# Minibinder mutations at the interface with an Ignavibacteriales S8/S53 peptidase

The target is a protein from Ignavibacteriales annotated as peptidase S8/S53 subtilisin kexin sedolisin, and the sequence used here may be one domain of it.

Target sequence: MKTNKILIVIFFLLLIIENNAQNTYNVQPGVKNNQIVLQLSNVSTTESTSKVEVKLIRNSKNLKFNQTEKIIENITQGTETEVGFIFDVDYNIKNAEADTIEFLITDNKSIYQTKQFILQYTQPTEYKLEQNYPNPFNPTTKIRYSIPNVGTGLALSTLKVYDILGNEVVTLVNEEKPAGYYEIEFNATELSSGVYFYRLQSGNFTQTKKMVLMR

The site combines a loop, running from D163 to N167, with strand residues that include Y162, V195, F197, R199 and the stretch from T206 to K210. The binder is a 92-residue miniprotein, so every residue numbered above 92 belongs to the target.

Starting binder: MSKLEKLIKKLKKNPDKITLEQWAELYLLASDDKNLTKEEAEFLAEVNKKLRKLYKPYQKPTSSSKKDKPDMVLPFGNYDVYFYNDGSIEIK

The two are predicted to dock like this:
Amino acid sequence: MKTNKILIVIFFLLLIIENNAQNTYNVQPGVKNNQIVLQLSNVSTTESTSKVEVKLIRNSKNLKFNQTEKIIENITQGTETEVGFIFDVDYNIKNAEADTIEFLITDNKSIYQTKQFILQYTQPTEYKLEQNYPNPFNPTTKIRYSIPNVGTGLALSTLKVYDILGNEVVTLVNEEKPAGYYEIEFNATELSSGVYFYRLQSGNFTQTKKMVLMR
Amino acid sequence: MSKLEKLIKKLKKNPDKITLEQWAELYLLASDDKNLTKEEAEFLAEVNKKLRKLYKPYQKPTSSSKKDKPDMVLPFGNYDVYFYNDGSIEIK
């Protein structure tokens, strides 16, 4: 499994936040175990912090964090520490090109700061038809495919299922689609066990794969 | 020699013994091949036609079958193969 690491550096505590870098980062739909690492610096020369809480206070339904709060017992004057948060990005992103997340950093006394980050969902750079999962299947399976930016915004796309001899069984997709990652469920409850093909056609792209129904 | 060419050459030795599993391998190799020859497409179409006589493929619910309308169109990479109810085949 490939882990994408997103390093977000935040300089906090008692003094100026030095964040003139980007607050916008790319994340790929369907990638798990992404990591945001916040770097917290105590720029005081004379005072340590008390207990510091780092809380995710704004999230998105497209993201799943394994922990939304972490506690640092203190940050010694003139030192820094890191706090990491692990999250998964859903494959089928709903109604967003980007989402904003927000962390609260506080000691519940004099430190009260927030930081927002924009997570932009990447688009595919190529057409792809993935192997269905599960395979073999009974009686449902999922088929993932991707459509890149084709310059005009939309691509007429079909995804069809055929029996082993090439008879069309069902059309799963027949519509214009924007660039994106897609997942569709195929329910074969009314079909016999056997080998089926599924074929994505979009513009000049075609690709065919085999799936096995085992009822 | 491509994987498809090797398989076709092998299967031409006993064309009446080609199984559904072998057909599936032929079809997968051919379906995405943009450089099929017409001779290769004709062979695959004849294999499919023989297997269709032995097996009853899935039929989608009711459609009118007309003499000038194909029963099935099977895509092979750079060709489409049209099967008609009189047993004729057209490759375009």

In the starting complex, the binder's helix 2 lies across target I164, L165, F197 and T208, and the loop after it meets T206 to T208. Helix 3 and strand 1 approach the target loop around L165 to N167. All structures and changes in binding described here are computed predictions, and none has been measured. Each mutant is made from, and compared with, the best design so far, called the incumbent.

## Helix 3 and the loop that follows it

L51Y is predicted to diminish binding sharply. Binder L51, in helix 3, only grazes target L165, and with tyrosine in its place the complex has no reliable pose. With no new contacts to inspect, the cause is uncertain, but a rigid ring may not fit where leucine does. The starting design remains the incumbent.

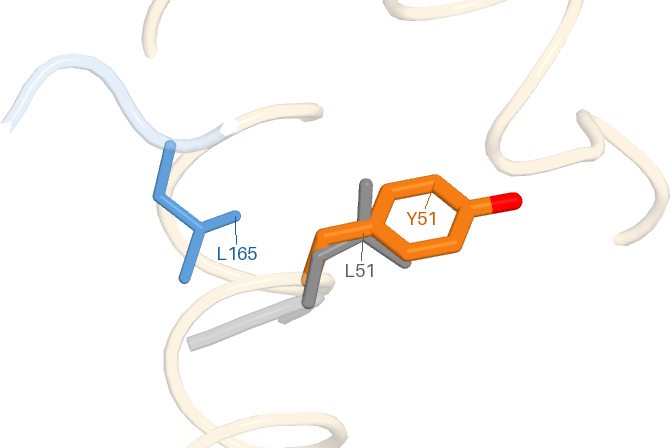
L51Y is shown near target L165, with the old side chain in gray, the new one in orange and the target's residues in blue. These views use one predicted model apiece and draw its polar contacts as dashes; some don't hold up in repeat predictions, and the text doesn't count them.

R52F, at the next position in helix 3, is predicted to be strongly deleterious. The binder's arginine packs against target L165 and hydrogen bonds to N167, whereas the phenylalanine mutant cannot be placed with confidence. Arginine offers both a hydrocarbon stem and a polar tip, and a ring unable to form that hydrogen bond is probably a poor substitute.

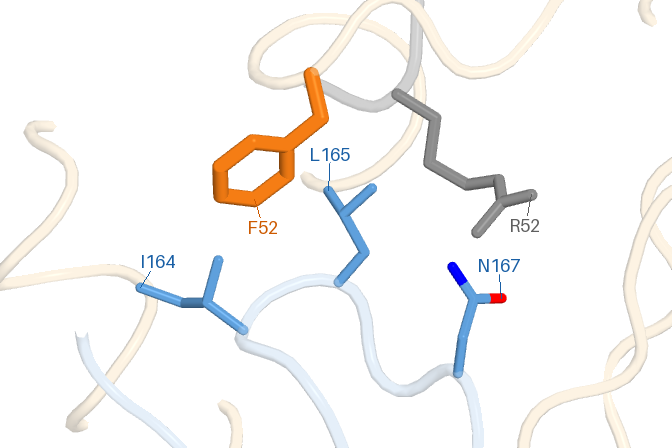
R52F is shown with target I164, L165 and N167.

With P57H, the modelled interaction gets stronger. Position 57 lies in a binder loop, and neither proline nor histidine makes a lasting contact with the target. The gains appear elsewhere: binder W23 now packs against target L165, and the neighbouring Y58 against I164 and L165. Removing proline's backbone constraint may let the binder settle more closely around these hydrophobic side chains. P57H is carried forward in the new incumbent.

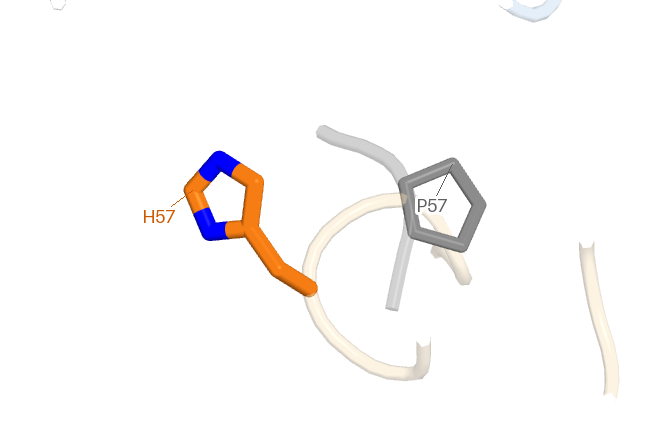
P57H is shown with the old binder laid onto the new pose and no target residue close enough to be drawn.

## The helical face over I164, L165 and T208

W23Y, in helix 2, is predicted to diminish binding. The binder's tryptophan hydrogen bonds to the backbone of target I164 and packs against I164 and L165, while tyrosine retains only the L165 contact. The indole seems well suited to covering a hydrophobic side chain while presenting its NH to the adjacent backbone. Tyrosine's hydroxyl lies in a different place and does not reproduce that bond.

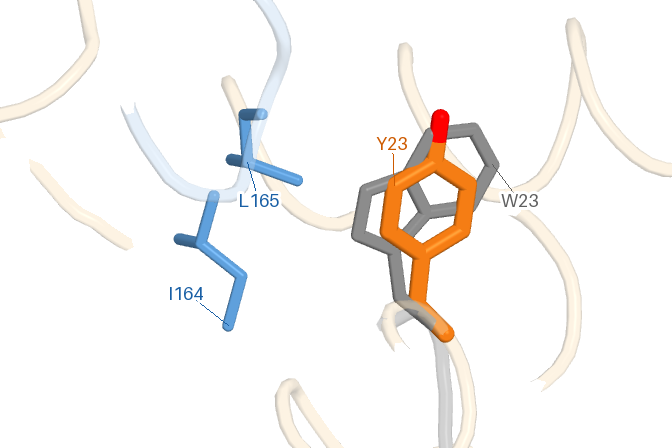
W23Y is shown with target I164 and L165.

The modelled interaction gets much weaker with L51F. Binder L51 packs against target L165 in this incumbent, and phenylalanine does too. However, binder L20 and W23 both lose L165, and a salt bridge between binder D32 and target R199 disappears. Since tyrosine also fares badly here, the likely difficulty is the aromatic ring itself, which may disturb the packing of the surrounding helices.

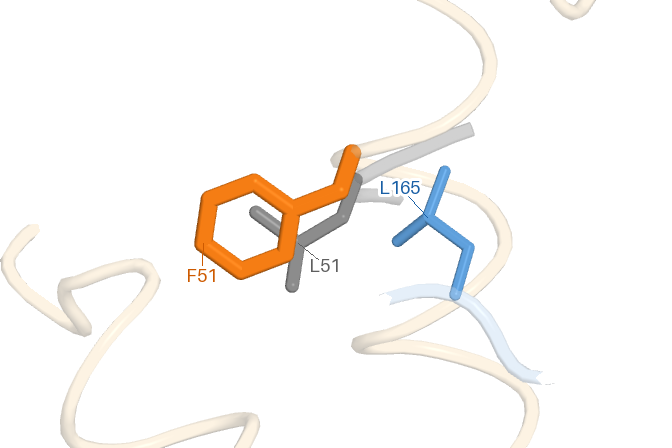
L51F is shown with target L165.

S31D is predicted to be deleterious. Binder S31, in helix 2, packs against and hydrogen bonds to target T208, and its backbone hydrogen bonds to R199. Aspartate exchanges these for packing and a salt bridge with target K210, and the pose shifts. Binder Y27 gains K210, Y55 gains L165, and the backbone of D71 bonds to R199, but L20 and A24 lose I164 and L28 loses F197. The new charge pair apparently fails to repay the hydrophobic packing given up.

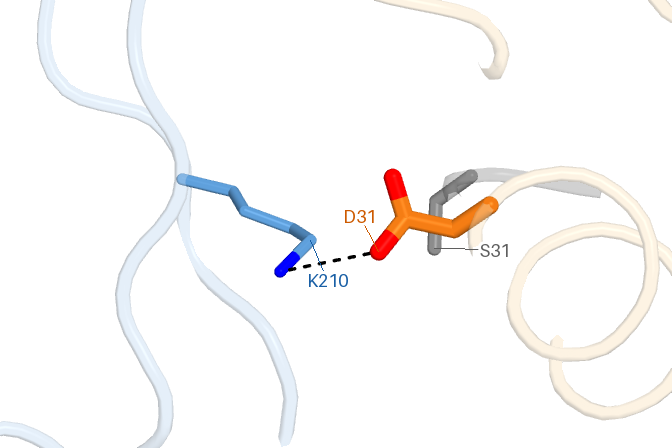
S31D is shown with target K210, with the old binder laid onto the new pose.

For L20Q, the prediction is a large loss of binding. Binder L20, in helix 2, rests against target I164 and L165, and the glutamine mutant yields no dependable pose. A polar amide is plausibly a poor partner for these aliphatic side chains, which offer it no hydrogen bonds.

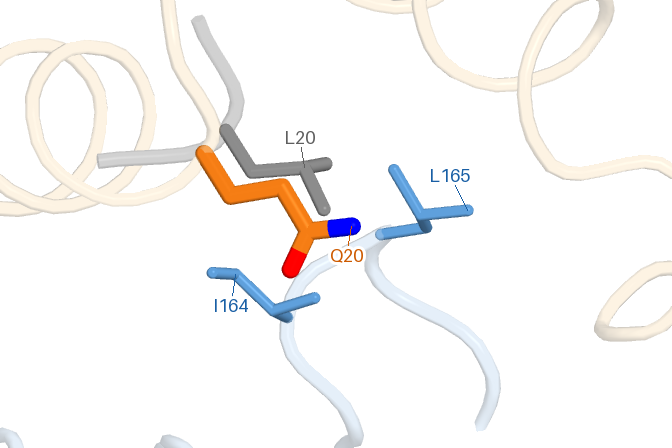
L20Q is shown with target I164 and L165.

## Around the Y162 to N167 segment

Y27W + K34R + N48L is predicted to boost binding. In helix 2, binder Y27 packs only against target F197, whereas tryptophan also reaches Y162, I164 and G166. In the following loop, K34 merely brushes target N204 in the incumbent, while arginine hydrogen bonds to T206. In helix 3, N48 gives up a hydrogen bond to the backbone of target L165, and leucine packs against that residue instead.

Elsewhere, binder L74 gains target Y162, while L20 and W23 lose L165 and A24 loses I164. Broader hydrophobic coverage is a reasonable explanation for the net gain, but no single mutation can be credited from this comparison. All three join P57H in the new incumbent.

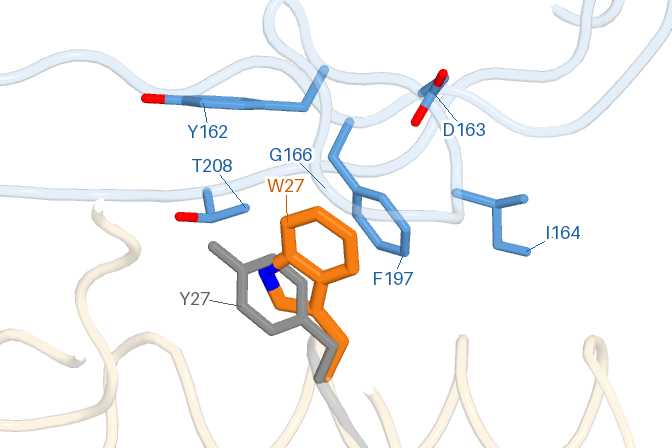
Y27W is shown with target Y162, D163, I164, G166, F197 and T208.

L48Q is predicted to diminish binding greatly. Glutamine replaces the binder leucine's packing against target L165 with a backbone hydrogen bond like the one asparagine makes. Binder L20 and W23 regain L165, and A24 regains I164. However, W27 loses I164, S31 loses its packing against T208, and R52 loses a hydrogen bond to the L165 backbone. In this background, nonpolar packing at position 48 appears to be worth more than an amide's hydrogen bond.

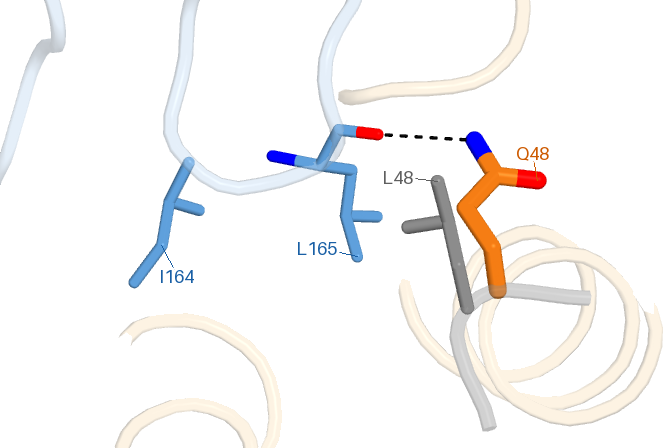
L48Q is shown with target I164 and L165.

A24R + S31I + L74F makes the modelled interaction far weaker. Binder A24, in helix 2, packs against target F197, whereas arginine contacts I164 and V195. Isoleucine at 31 still packs against T208 but cannot make serine's hydrogen bond. In strand 1, phenylalanine at 74 keeps G166 and trades Y162 for I164, L165 and F197. Binder W27 also loses G166, and L28 loses K209. Crowding, a charge beside hydrophobic residues and the missing hydrogen bond could each contribute, and their effects cannot be separated.

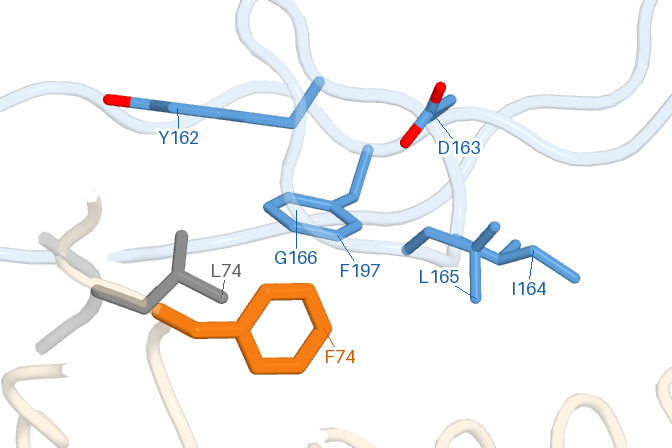
L74F is shown with target Y162, D163, I164, L165, G166 and F197.

A large drop in binding is predicted for L48I + M72E + L74F. Isoleucine at binder position 48 makes only marginal contact with target L165, against which leucine packs. In strand 1, M72 packs against G166, while glutamate contacts N167 instead. Phenylalanine at 74 keeps G166 but loses Y162, and binder R52 no longer packs against L165. The target loop appears less well enclosed. L74F occurs in both this mutant and the previous one, but it is never tested alone and cannot be assigned the blame.

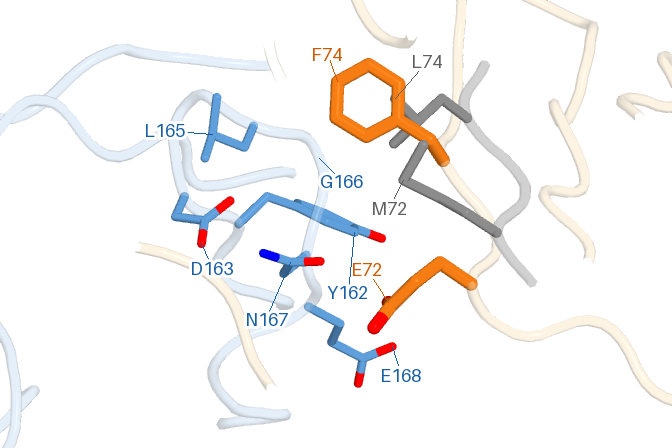
M72E and L74F are shown with target Y162, D163, L165, G166, N167 and E168.

## The hydrophobic patch and the neighbouring strand

A24F is predicted to be deleterious. Binder A24 touches only target F197, while phenylalanine also reaches I164, V195 and K210. In addition, binder L28 gains T208, and R34 hydrogen bonds to the backbone of N204. These added contacts do not explain the loss. One possibility, consistent with the mutant containing A24R, is that helix 2 sits best with a small residue here.

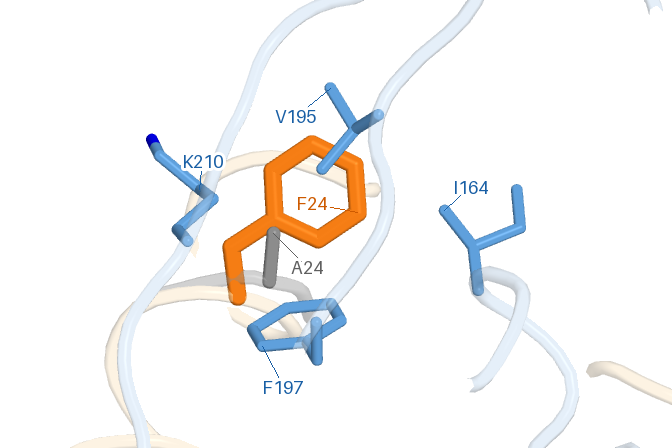
A24F is shown with target I164, V195, F197 and K210.

L20K weakens the modelled interaction. Lysine packs against target I164 as the binder's leucine does, and binder L28 gains T208, so the contacts show no obvious defect. Placing a charge beside a hydrophobic patch may carry a cost. Together with L20Q, which is tested in an earlier incumbent, this suggests that position 20 prefers a nonpolar side chain.

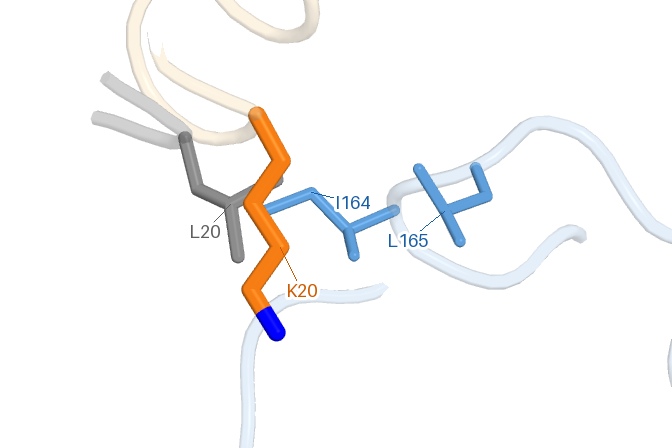
L20K is shown with target I164 and L165.

L48V is predicted to diminish binding. Valine still packs against target L165, binder L20 and L51 gain that same residue, and Y58 gains D163. However, binder R52 loses its hydrogen bond to the L165 backbone, and L74 loses Y162. Hydrophobicity alone therefore seems insufficient at position 48. Leucine's reach and shape may matter too, since valine is shorter and, like isoleucine, has a β-branch that is less favorable in a helix.

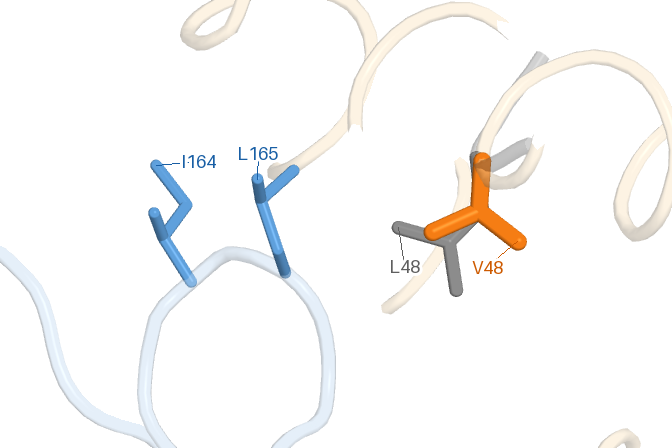
L48V is shown with target I164 and L165.

L51M is predicted to be essentially neutral. In this incumbent, binder L51 lies at the very edge of contact with target L165, and methionine does likewise. A flexible, nonpolar chain of similar size can presumably adapt to a space that suits neither aromatic replacement. The incumbent keeps its leucine.

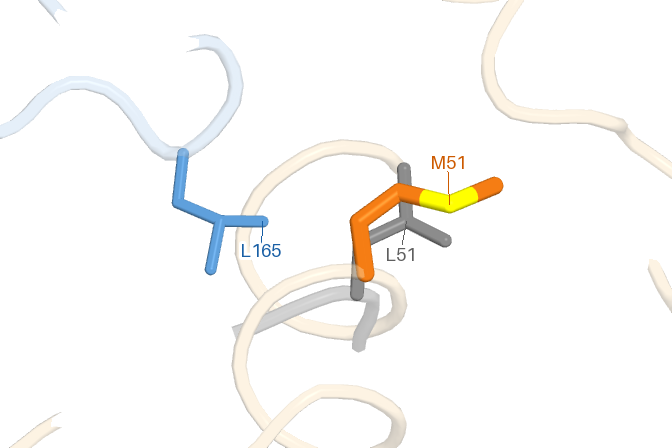
L51M is shown with target L165.

With D32V, predicted binding falls steeply. Binder D32, in the loop after helix 2, packs against target Q207 and T208 and hydrogen bonds to the T208 backbone. No convincing pose emerges for the valine mutant. Its side chain cannot accept a hydrogen bond, so it probably removes a polar anchor on this strand, and it may also alter the shape of the binder loop.

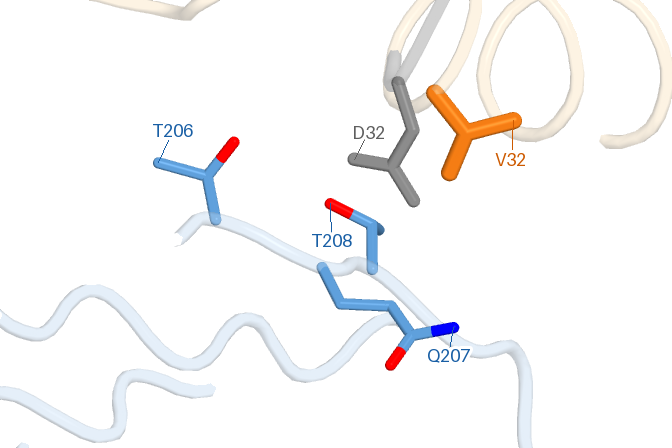
D32V is shown with target T206, Q207 and T208, with the mutant laid onto the earlier design's pose.

## The complete interface

The best design overall carries Y27W + K34R + N48L + P57H. It is predicted to bind far better than the starting design, and its interface is modelled with confidence.

Final binder: MSKLEKLIKKLKKNPDKITLEQWAELWLLASDDRNLTKEEAEFLAEVLKKLRKLYKHYQKPTSSSKKDKPDMVLPFGNYDVYFYNDGSIEIK

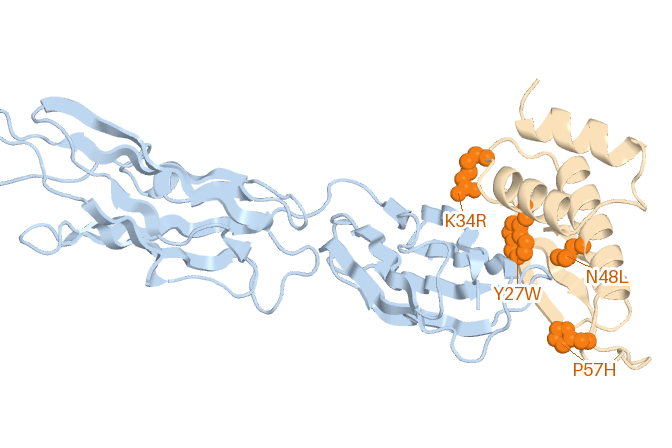
The whole final complex is shown with the target in pale blue, the binder in pale orange and the side chains that differ from the start as orange spheres.

The predictions favor close hydrophobic coverage of target Y162, I164, L165, G166 and F197. On the binder, this means leucine at 20, a small residue at 24, and tryptophan at 23, where it also bonds to the I164 backbone. Leucine is the preferred partner for L165 among the residues tried at 48, and position 51 accepts leucine or methionine. W27 spans much of the patch, although its benefit is seen only alongside other mutations. L28, M72, L74 and P75 complete the packing, with no individual test of their roles.

Around this patch, the predictions favor keeping the binder's hydrogen bonds: S31 and D32 to target T208, and R52 to the L165 backbone and N167. R34 supplies another to T206, though its contribution is not isolated. Histidine is preferred to proline at 57, apparently through an indirect effect.

The changes to avoid, by the same predictions, are aromatic rings at binder positions 24, 51 and 52, polar or charged residues at 20, tyrosine at 23, glutamine or valine at 48, aspartate at 31 and valine at 32. An added contact or salt bridge is not enough in these models, which appear to reward side chains that fit while preserving the packing and hydrogen bonds around them.